Target, a transglycosylase SLT domain-containing protein from Oxalobacteraceae (possibly just one domain of it): MCPNFQNTKDGQGFLPGRYLAAALLLTCATCATAKEIPRQCFDDAGKRFNLPRPDILRALAQQESSSACIARHSVNSNGTYDIGCMGINSSWLPMLHRQFGITEQDLLEPCTNVHVGAWIFAKNVRRFGDTWQAVGAYNAASESKRMEYAWKIYRHLNAAR

Starting design, a 93-residue minibinder: NSKEDAEAFSKVFWTVLDIFEEADIKIHAIKAEDPDDEEGVEEVLEELQEKLAEVLNGEFVDLVKRLKKSGFGDEVDLFFKDFKEMIESVLSV

Here is the predicted structure of the unmutated complex.
């Protein structure tokens, strides 16, 4: 959302245009999306966890962070929060630290976040098979919410083709 | 009972998603090789229709009627909204 630079008035004299232009450029330079994550991160994570569909991992990232890969998403109703590009739930932090030495700070790095997201998705695949149920389970516990989530991922996959 | 019906309904949804994604992948592959291969695309759409007819049969219609009577009308409405979007997506490739 970059403001229109030409809305500054030359006749005001009280606001130097160079400060407004710099502020506009700074706000634009801080915008990032899941599409800016290198494809190699998803390909590597897929290989690491024997997931033959890295496009699904990219669609998960797009759904979880469509406008920006933010450090902490909104707090969930149960008091947990989601972290980074793949929306890693904070309830995973004790296990990630214990099993891999991964901290919340580490999850701010996009490729690390993608690898953890792929690890979580691989657990779903082990539980449900390589199916849309595994995709739906990435975000939700109830069957109706899993169906809603799976459809959103399908739409991201189709749009990317 | 309504719990068993809801479970049967969700299995249909998962199957329908698999069927549509398979068709979508095939059509994109066909158009990547030859964007003008209308006959190839039509063959995929015929296969899609046949697979959908096997799943969305008379038993499914009866299941939908039972779900609407037992308070799952919102879930049924969402399915048909999503199903319409799946059709539009495949036809727009």
């Amino acid at each position: 959302m970059c403001p229109n630079f030409q809305n500054t008035k030359d006749g005001q004299g009280f606001l130097p245009g160079r400060y407004l232009a710099a502020a506009l450029l700074l706000t634009c330079a801080t915008c990032a999306t899941a599409k800016e994550i290198p494809r190699q991160c998803f390909d590597d994570a897929g290989k690491r966890f024997n997931l033959p569909r890295p496009d699904i991992l990219r669609a998960l990232a797009q759904q979880e962070s469509s406008s920006a890969c933010i450090a902490r998403h909104s707090v969930n109703s149960n008091g947990t929060y989601d972290i980074g590009c793949m929306g890693i739930n904070s309830s995973w932090l004790p296990m990630l630290h214990r099993q891999f030495g991964i901290t919340e700070q580490d999850l701010l790095e996009p490729c690390t976040n993608v690898h953890v997201g792929a690890w979580i998705f691989a657990k779903n695949v082990r539980r449900f098979g390589d199916t849309w149920q595994a995709v739906g389970a990435y975000n939700a516990a109830s069957e109706s919410k899993r169906m809603e989530y799976a459809w959103k991922i399908y739409r991201h996959l189709n749009a990317a083709r | 009972n309504s719990k068993e019906d809801a479970e049967a309904f969700s299995k249909v949804f998962w199957t329908v998603l698999d069927i549509f994604e398979e068709a979508d992948i095939k059509i994109h592959a066909i158009k990547a090789e030859d964007p003008d291969d209308e006959e190839g695309v039509e063959e995929v759409l015929e296969e899609l229709q046949e697979k959908l007819a096997e799943v969305l049969n008379g038993e499914f219609v009866d299941l939908v009627k039972r779900l609407k009577k037992s308070g799952f009308g919102d879930e049924v409405d969402l399915f048909f909204k999503d199903f319409k979007e799946m059709i539009e997506s495949v036809l727009s490739v």

The site was mostly helical, with the target's W132, M147, W151 and Y154 among polar neighbors such as R53, E143, N158 and R161. Binder helix 1 ran from the target's E143 to its R161, while helix 4 met its W151 and N158. Every structure and binding outcome here was computed, not measured. Each variant was built on and compared with the incumbent, the best design up to that point.

## Variant 1: E85R/S89L

E85R/S89L was predicted to come out far ahead of the starting design. On binder helix 4, R85 lay against the target's W151, as the glutamate had. L89 traded serine's hydrogen bond to the target's N158 for packing against Y154 and N158, and a leucine plausibly suited that aromatic surface better. The binder's D24 picked up a hydrogen bond to N158, and its L78 reached the target's S144 and M147. Neither change could take sole credit, and both were carried forward.

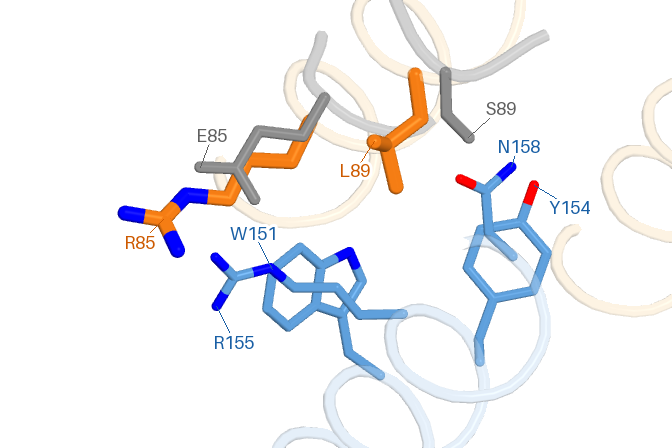
E85R/S89L near the target's W151, Y154, R155 and N158, with old side chains in gray, new ones in orange and target residues in blue. These views use one predicted model apiece and draw its polar contacts as dashes; the text follows the consensus of the predictions, so the two can differ.

## Variant 2: F20W/E75N

For F20W/E75N, predicted affinity went sharply down. On binder helix 1, W20 kept phenylalanine's contact with the target's Y154 and added a hydrogen bond to it. On helix 4, N75 hydrogen-bonded to the target's S144, where glutamate had rested. However, the binder's D24 lost its bond to the target's N158, and its I25 and H28 left the target's R161. Those losses may have outweighed the new bonds, and the pair was dropped.

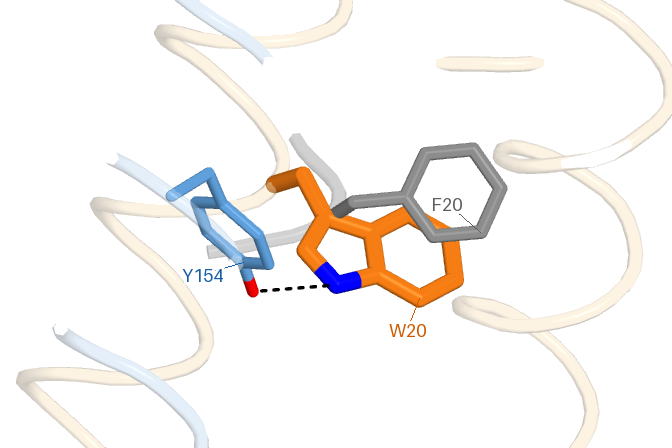
F20W beside the target's Y154.

## Variant 3: L17K

Taken on its own, L17K appeared to strongly disfavor binding in the model. The leucine, midway along binder helix 1, had nestled against the target's W132 and Y154. With lysine there, the binder could not be placed reliably. Burying a charge between those rings was the likely cost, and L17 stayed.

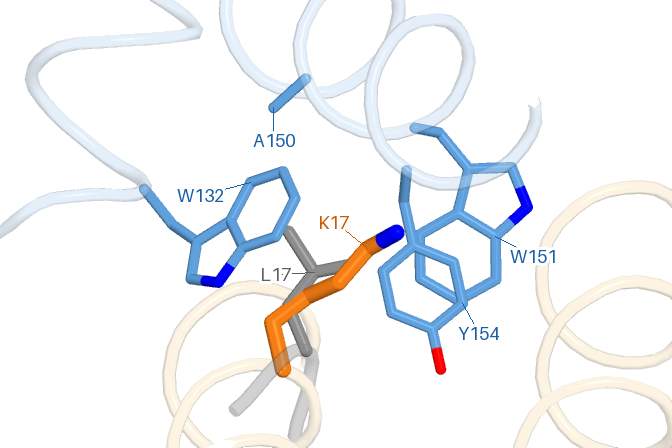
L17K among the target's W132, A150, W151 and Y154.

## Variant 4: L17M/E21R

L17M/E21R was expected to finish far behind the incumbent. The binder's M17 kept leucine's partners and also reached the target's A150 and W151. One turn along helix 1, E21 had formed salt bridges with the target's R53 and R161. R21 gave up both and paired with the target's D55, but put a positive charge close to R53. The charge reversal was the likelier culprit, though the changes were not separated. Neither was kept.

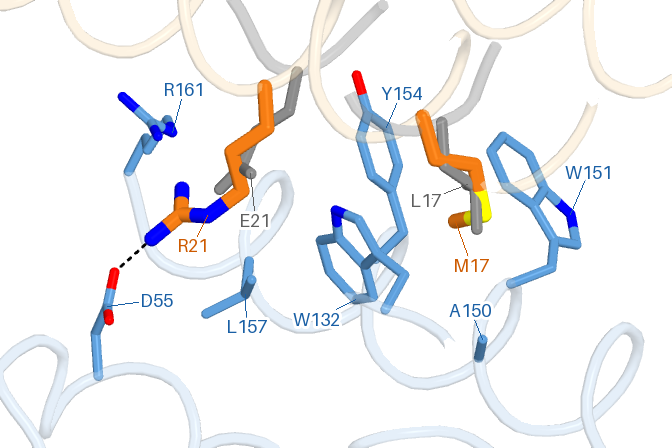
L17M/E21R with the target's D55, W132, W151, Y154 and R161.

## Variant 5: E21M

The computed affinity for E21M fell steeply. The binder's glutamate had both bridged the target's R53 and R161 and lain against its W132 and Y154, whereas the methionine variant gave no trustworthy complex. Methionine offers a similar reach without the charge, so the acid itself seemed to matter. The change was discarded.

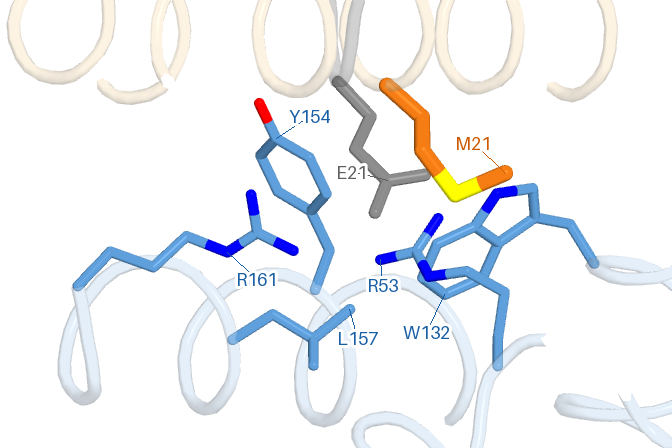
E21M near the target's R53, W132, Y154 and R161.

## Variant 6: E21Y

By itself, E21Y was predicted to weigh heavily against binding. The binder's Y21 leaned on the target's R53 and W132 but could not replace the salt bridges. The binder's F20, I25 and L78 also lost contacts, and its R85 came near the like-charged R155 of the target. An aromatic ring was apparently a poor substitute for the carboxylate, so E21 remained.

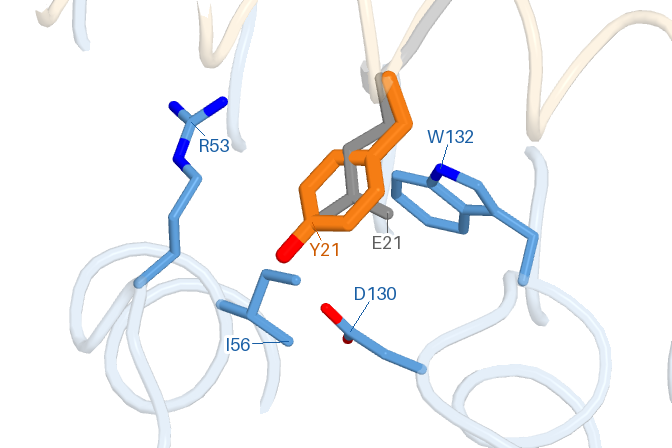
E21Y near the target's R53, D130 and W132, with the old binder overlaid on the new pose.

## Variant 7: V90F

If tested, V90F would be expected to trail the incumbent by a wide margin. The valine, near the end of binder helix 4, had made no consistent contact with the target, and phenylalanine only grazed the target's Y154. Meanwhile, the binder's L78 came away from the target's S144, M147 and E148. The larger ring may have shifted the helix for little return, and it was not adopted.

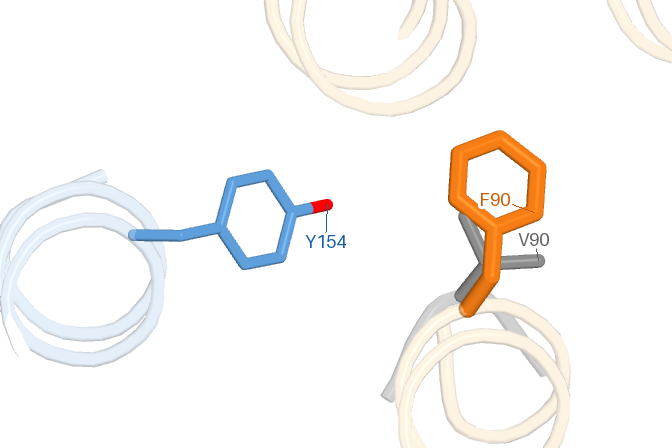
V90F beside the target's Y154.

## Variant 8: M86V

Predicted affinity dropped sharply with M86V. From binder helix 4, methionine had spanned the target's W151 and Y154, while valine made no lasting contact. The binder's D24 also lost its bond to the target's N158, and its L78 left the target's S144 and M147. The short, branched side chain probably could not reach the two rings, so M86 was retained.

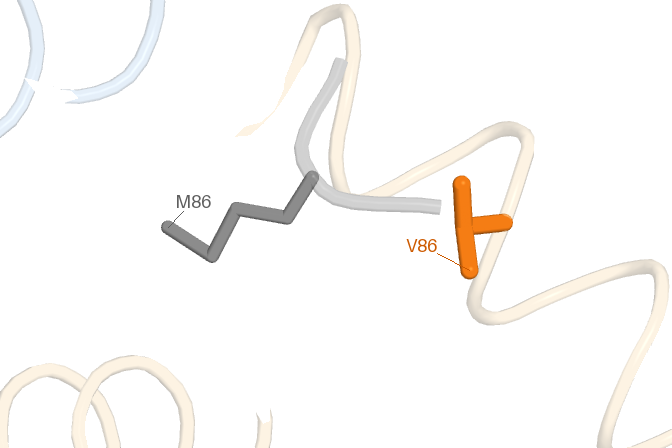
M86V, with the old binder overlaid on the new pose and no target residue close enough to draw.

## Variant 9: H28V

H28V alone appeared to be very unfavorable for modelled binding. Histidine and valine both rested against the target's R161 from the far end of binder helix 1, and nothing else shifted at the interface. The contacts did not explain the result. H28 stayed.

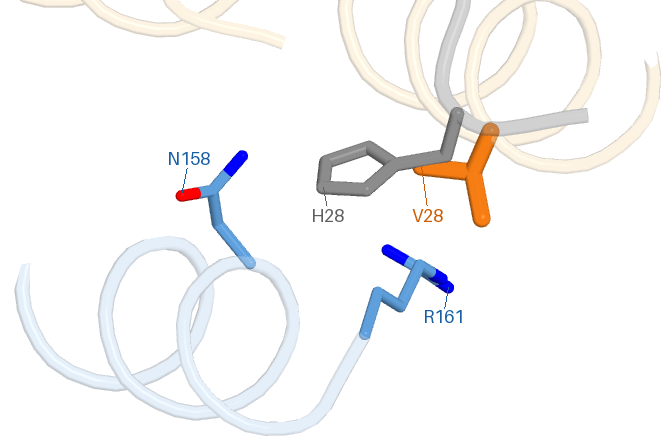
H28V near the target's N158 and R161.

## Variant 10: E75S

E75S was predicted to land well behind the incumbent. The binder's glutamate had touched the target's S144, and the shorter serine had no regular partner. Along helix 4, L78 lost the target's S144 and M147, L89 lost its Y154, and R85 approached its positively charged R155. This suggested that E75 helped seat the helix, and it was left in place.

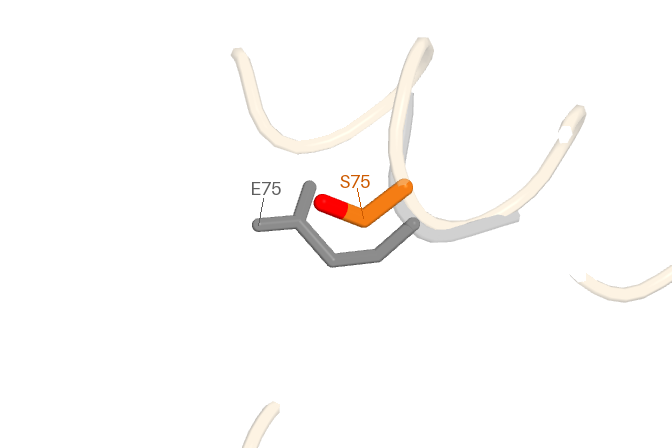
E75S, with the old binder overlaid on the new pose and no target residue near enough to show.

## Variant 11: E21R/D24A

With E21R/D24A, the affinity prediction went far down, and no dependable binding arrangement emerged. The binder's E21 had paired with the target's R53 and R161, while its D24 had paired with R161 and hydrogen-bonded to N158. Removing both acids and adding an arginine presumably left little to complement this basic patch. The separate cost of D24A was unknown, and neither change was kept.

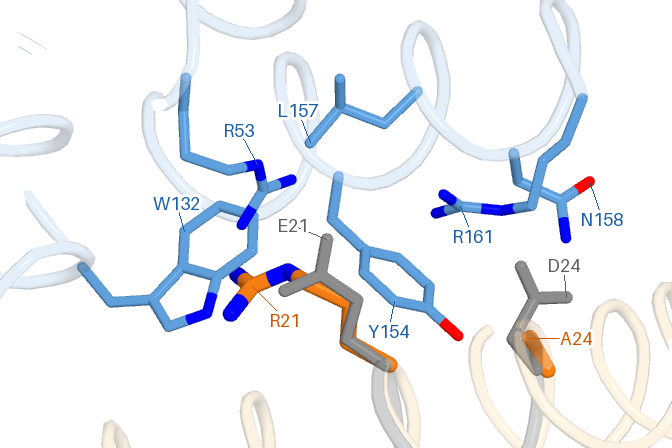
E21R/D24A near the target's R53, N158 and R161, with the variant overlaid on the earlier design's pose.

## Variant 12: D82L

Taken on its own, D82L appeared to strongly favor binding in the prediction. The aspartate on binder helix 4 had sat against the target's W151, and leucine covered both W151 and M147. This plausibly replaced a charge that was costly to bury with a hydrophobic match. On helix 1, the binder's L17, D18 and D24 gained contacts with the target's A150, W132 and Y154 respectively, while its F20 eased away from Y154. The variant became the incumbent.

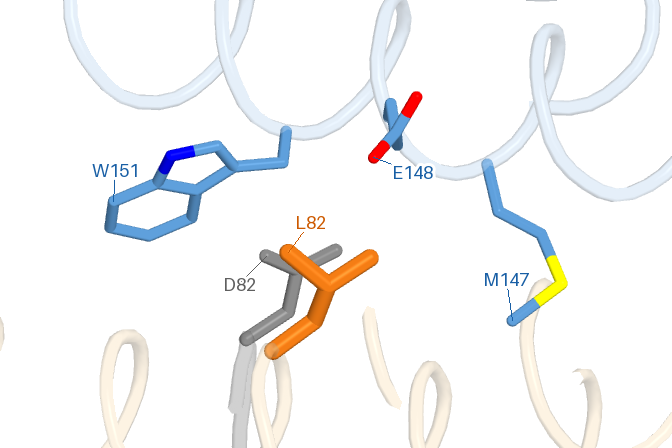
D82L against the target's M147, E148 and W151.

## Variant 13: F20W

F20W, now without E75N, was expected to come out behind the incumbent. The binder's F20 had only brushed the target's Y154, and tryptophan pressed against it more fully. However, the binder's D24 lost packing with the target's N158, and its L89 with the target's W151. The bulkier ring may have gained its contact at its neighbors' expense, and it was not carried forward.

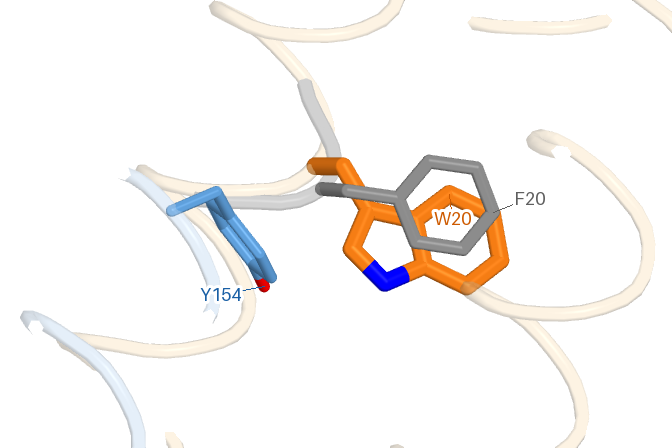
F20W next to the target's Y154.

## Variant 14: R85E

Predicted affinity stayed roughly flat for R85E. The restored glutamate on binder helix 4 still lay against the target's W151, adding a hydrogen bond to it and a salt bridge with the target's R155. Possibly offsetting this, the binder's D18 came close to the like-charged D130 of the target, and several helix 1 contacts were reshuffled. The tie hinted that S89L had driven the gain in variant 1, although the background now included D82L. R85 was kept.

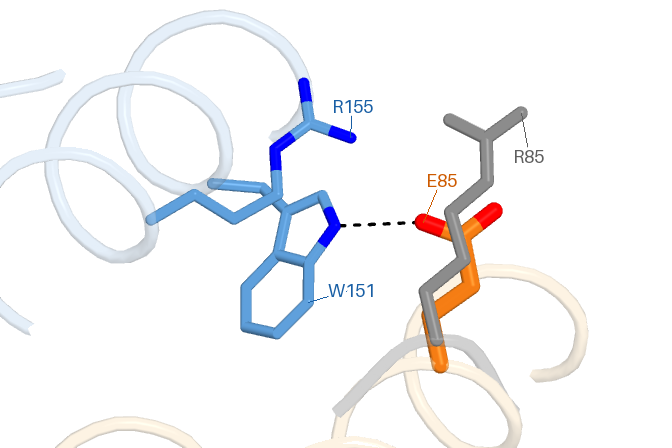
R85E near the target's W151 and R155.

## Variant 15: E21M/L78I

Taken together, E21M/L78I appeared to strongly disfavor binding in the model. The binder's I78 touched the target's S144, M147 and E148, just as leucine had. Its M21 lay against the target's W132, Y154 and L157 and removed a like-charge approach to D55, but the bridges to R53 and R161 were gone. Given variant 5, the lost acid was the probable cause. L78I could not be judged separately, and both were dropped.

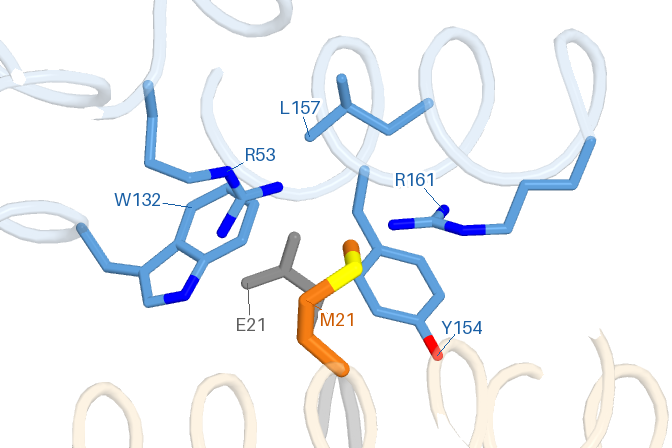
E21M among the target's R53, W132, Y154, L157 and R161.

## Variant 16: W14N

W14N was predicted to fall far short of the incumbent. The tryptophan on binder helix 1 had fitted among the target's W132, Q133, R146, M147 and A150 and hydrogen-bonded to its E143. With asparagine, the binder's position became uncertain. A small amide probably could not fill that space, so W14 remained.

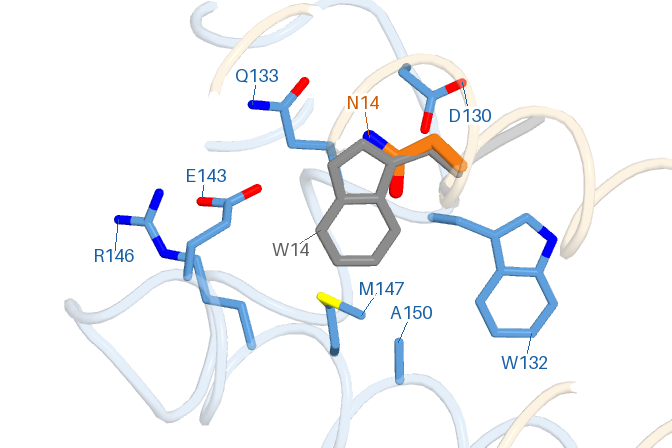
W14N near the target's W132, Q133, E143, R146 and M147, with the variant overlaid on the earlier design's pose.

## Variant 17: F20Y

The computed affinity for F20Y was about level with the incumbent's. Like phenylalanine, the binder's Y20 only skimmed the target's Y154, and the added hydroxyl found no partner. F20 was retained.

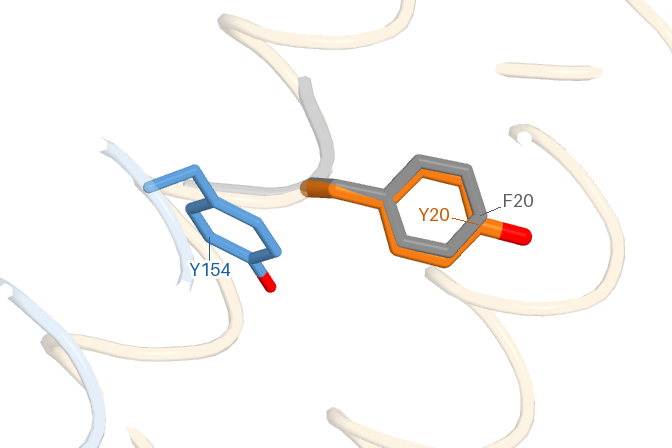
F20Y alongside the target's Y154.

## Overall best

The best design was variant 12, carrying D82L/E85R/S89L. It had a confidently modelled interface and was predicted to bind far better than the starting design.

Final sequence: NSKEDAEAFSKVFWTVLDIFEEADIKIHAIKAEDPDDEEGVEEVLEELQEKLAEVLNGEFVDLVKRLKKSGFGDEVDLFFKLFKRMIELVLSV

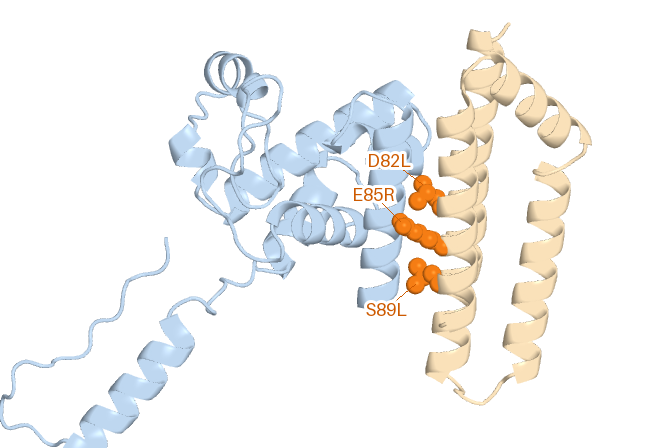
The whole final complex, with the target in pale blue, the binder in pale orange and side chains that differ from the start as orange spheres.

## What the target wanted

On binder helix 1, the predictions favored a large aromatic at 14, fitted among the target's W132, R146 and M147, and a hydrophobic side chain at 17, against its W132 and Y154. They favored glutamate at 21, between the target's R53 and R161, where every variant with a replacement fared far worse. The binder's D24 supported that pairing, though it was never changed alone.

On helix 4, they favored hydrophobic side chains long enough to cover the target's M147, W151 and Y154: leucine at 82, methionine at 86 and probably leucine at 89. Binder position 85 accepted arginine or glutamate, and position 20 phenylalanine or tyrosine.

The predictions argued against charge at binder positions 17 and 82, loss of the acid at 21, smaller side chains at 14, 75 and 86, added bulk from tryptophan at 20 or phenylalanine at 90, and valine in place of H28.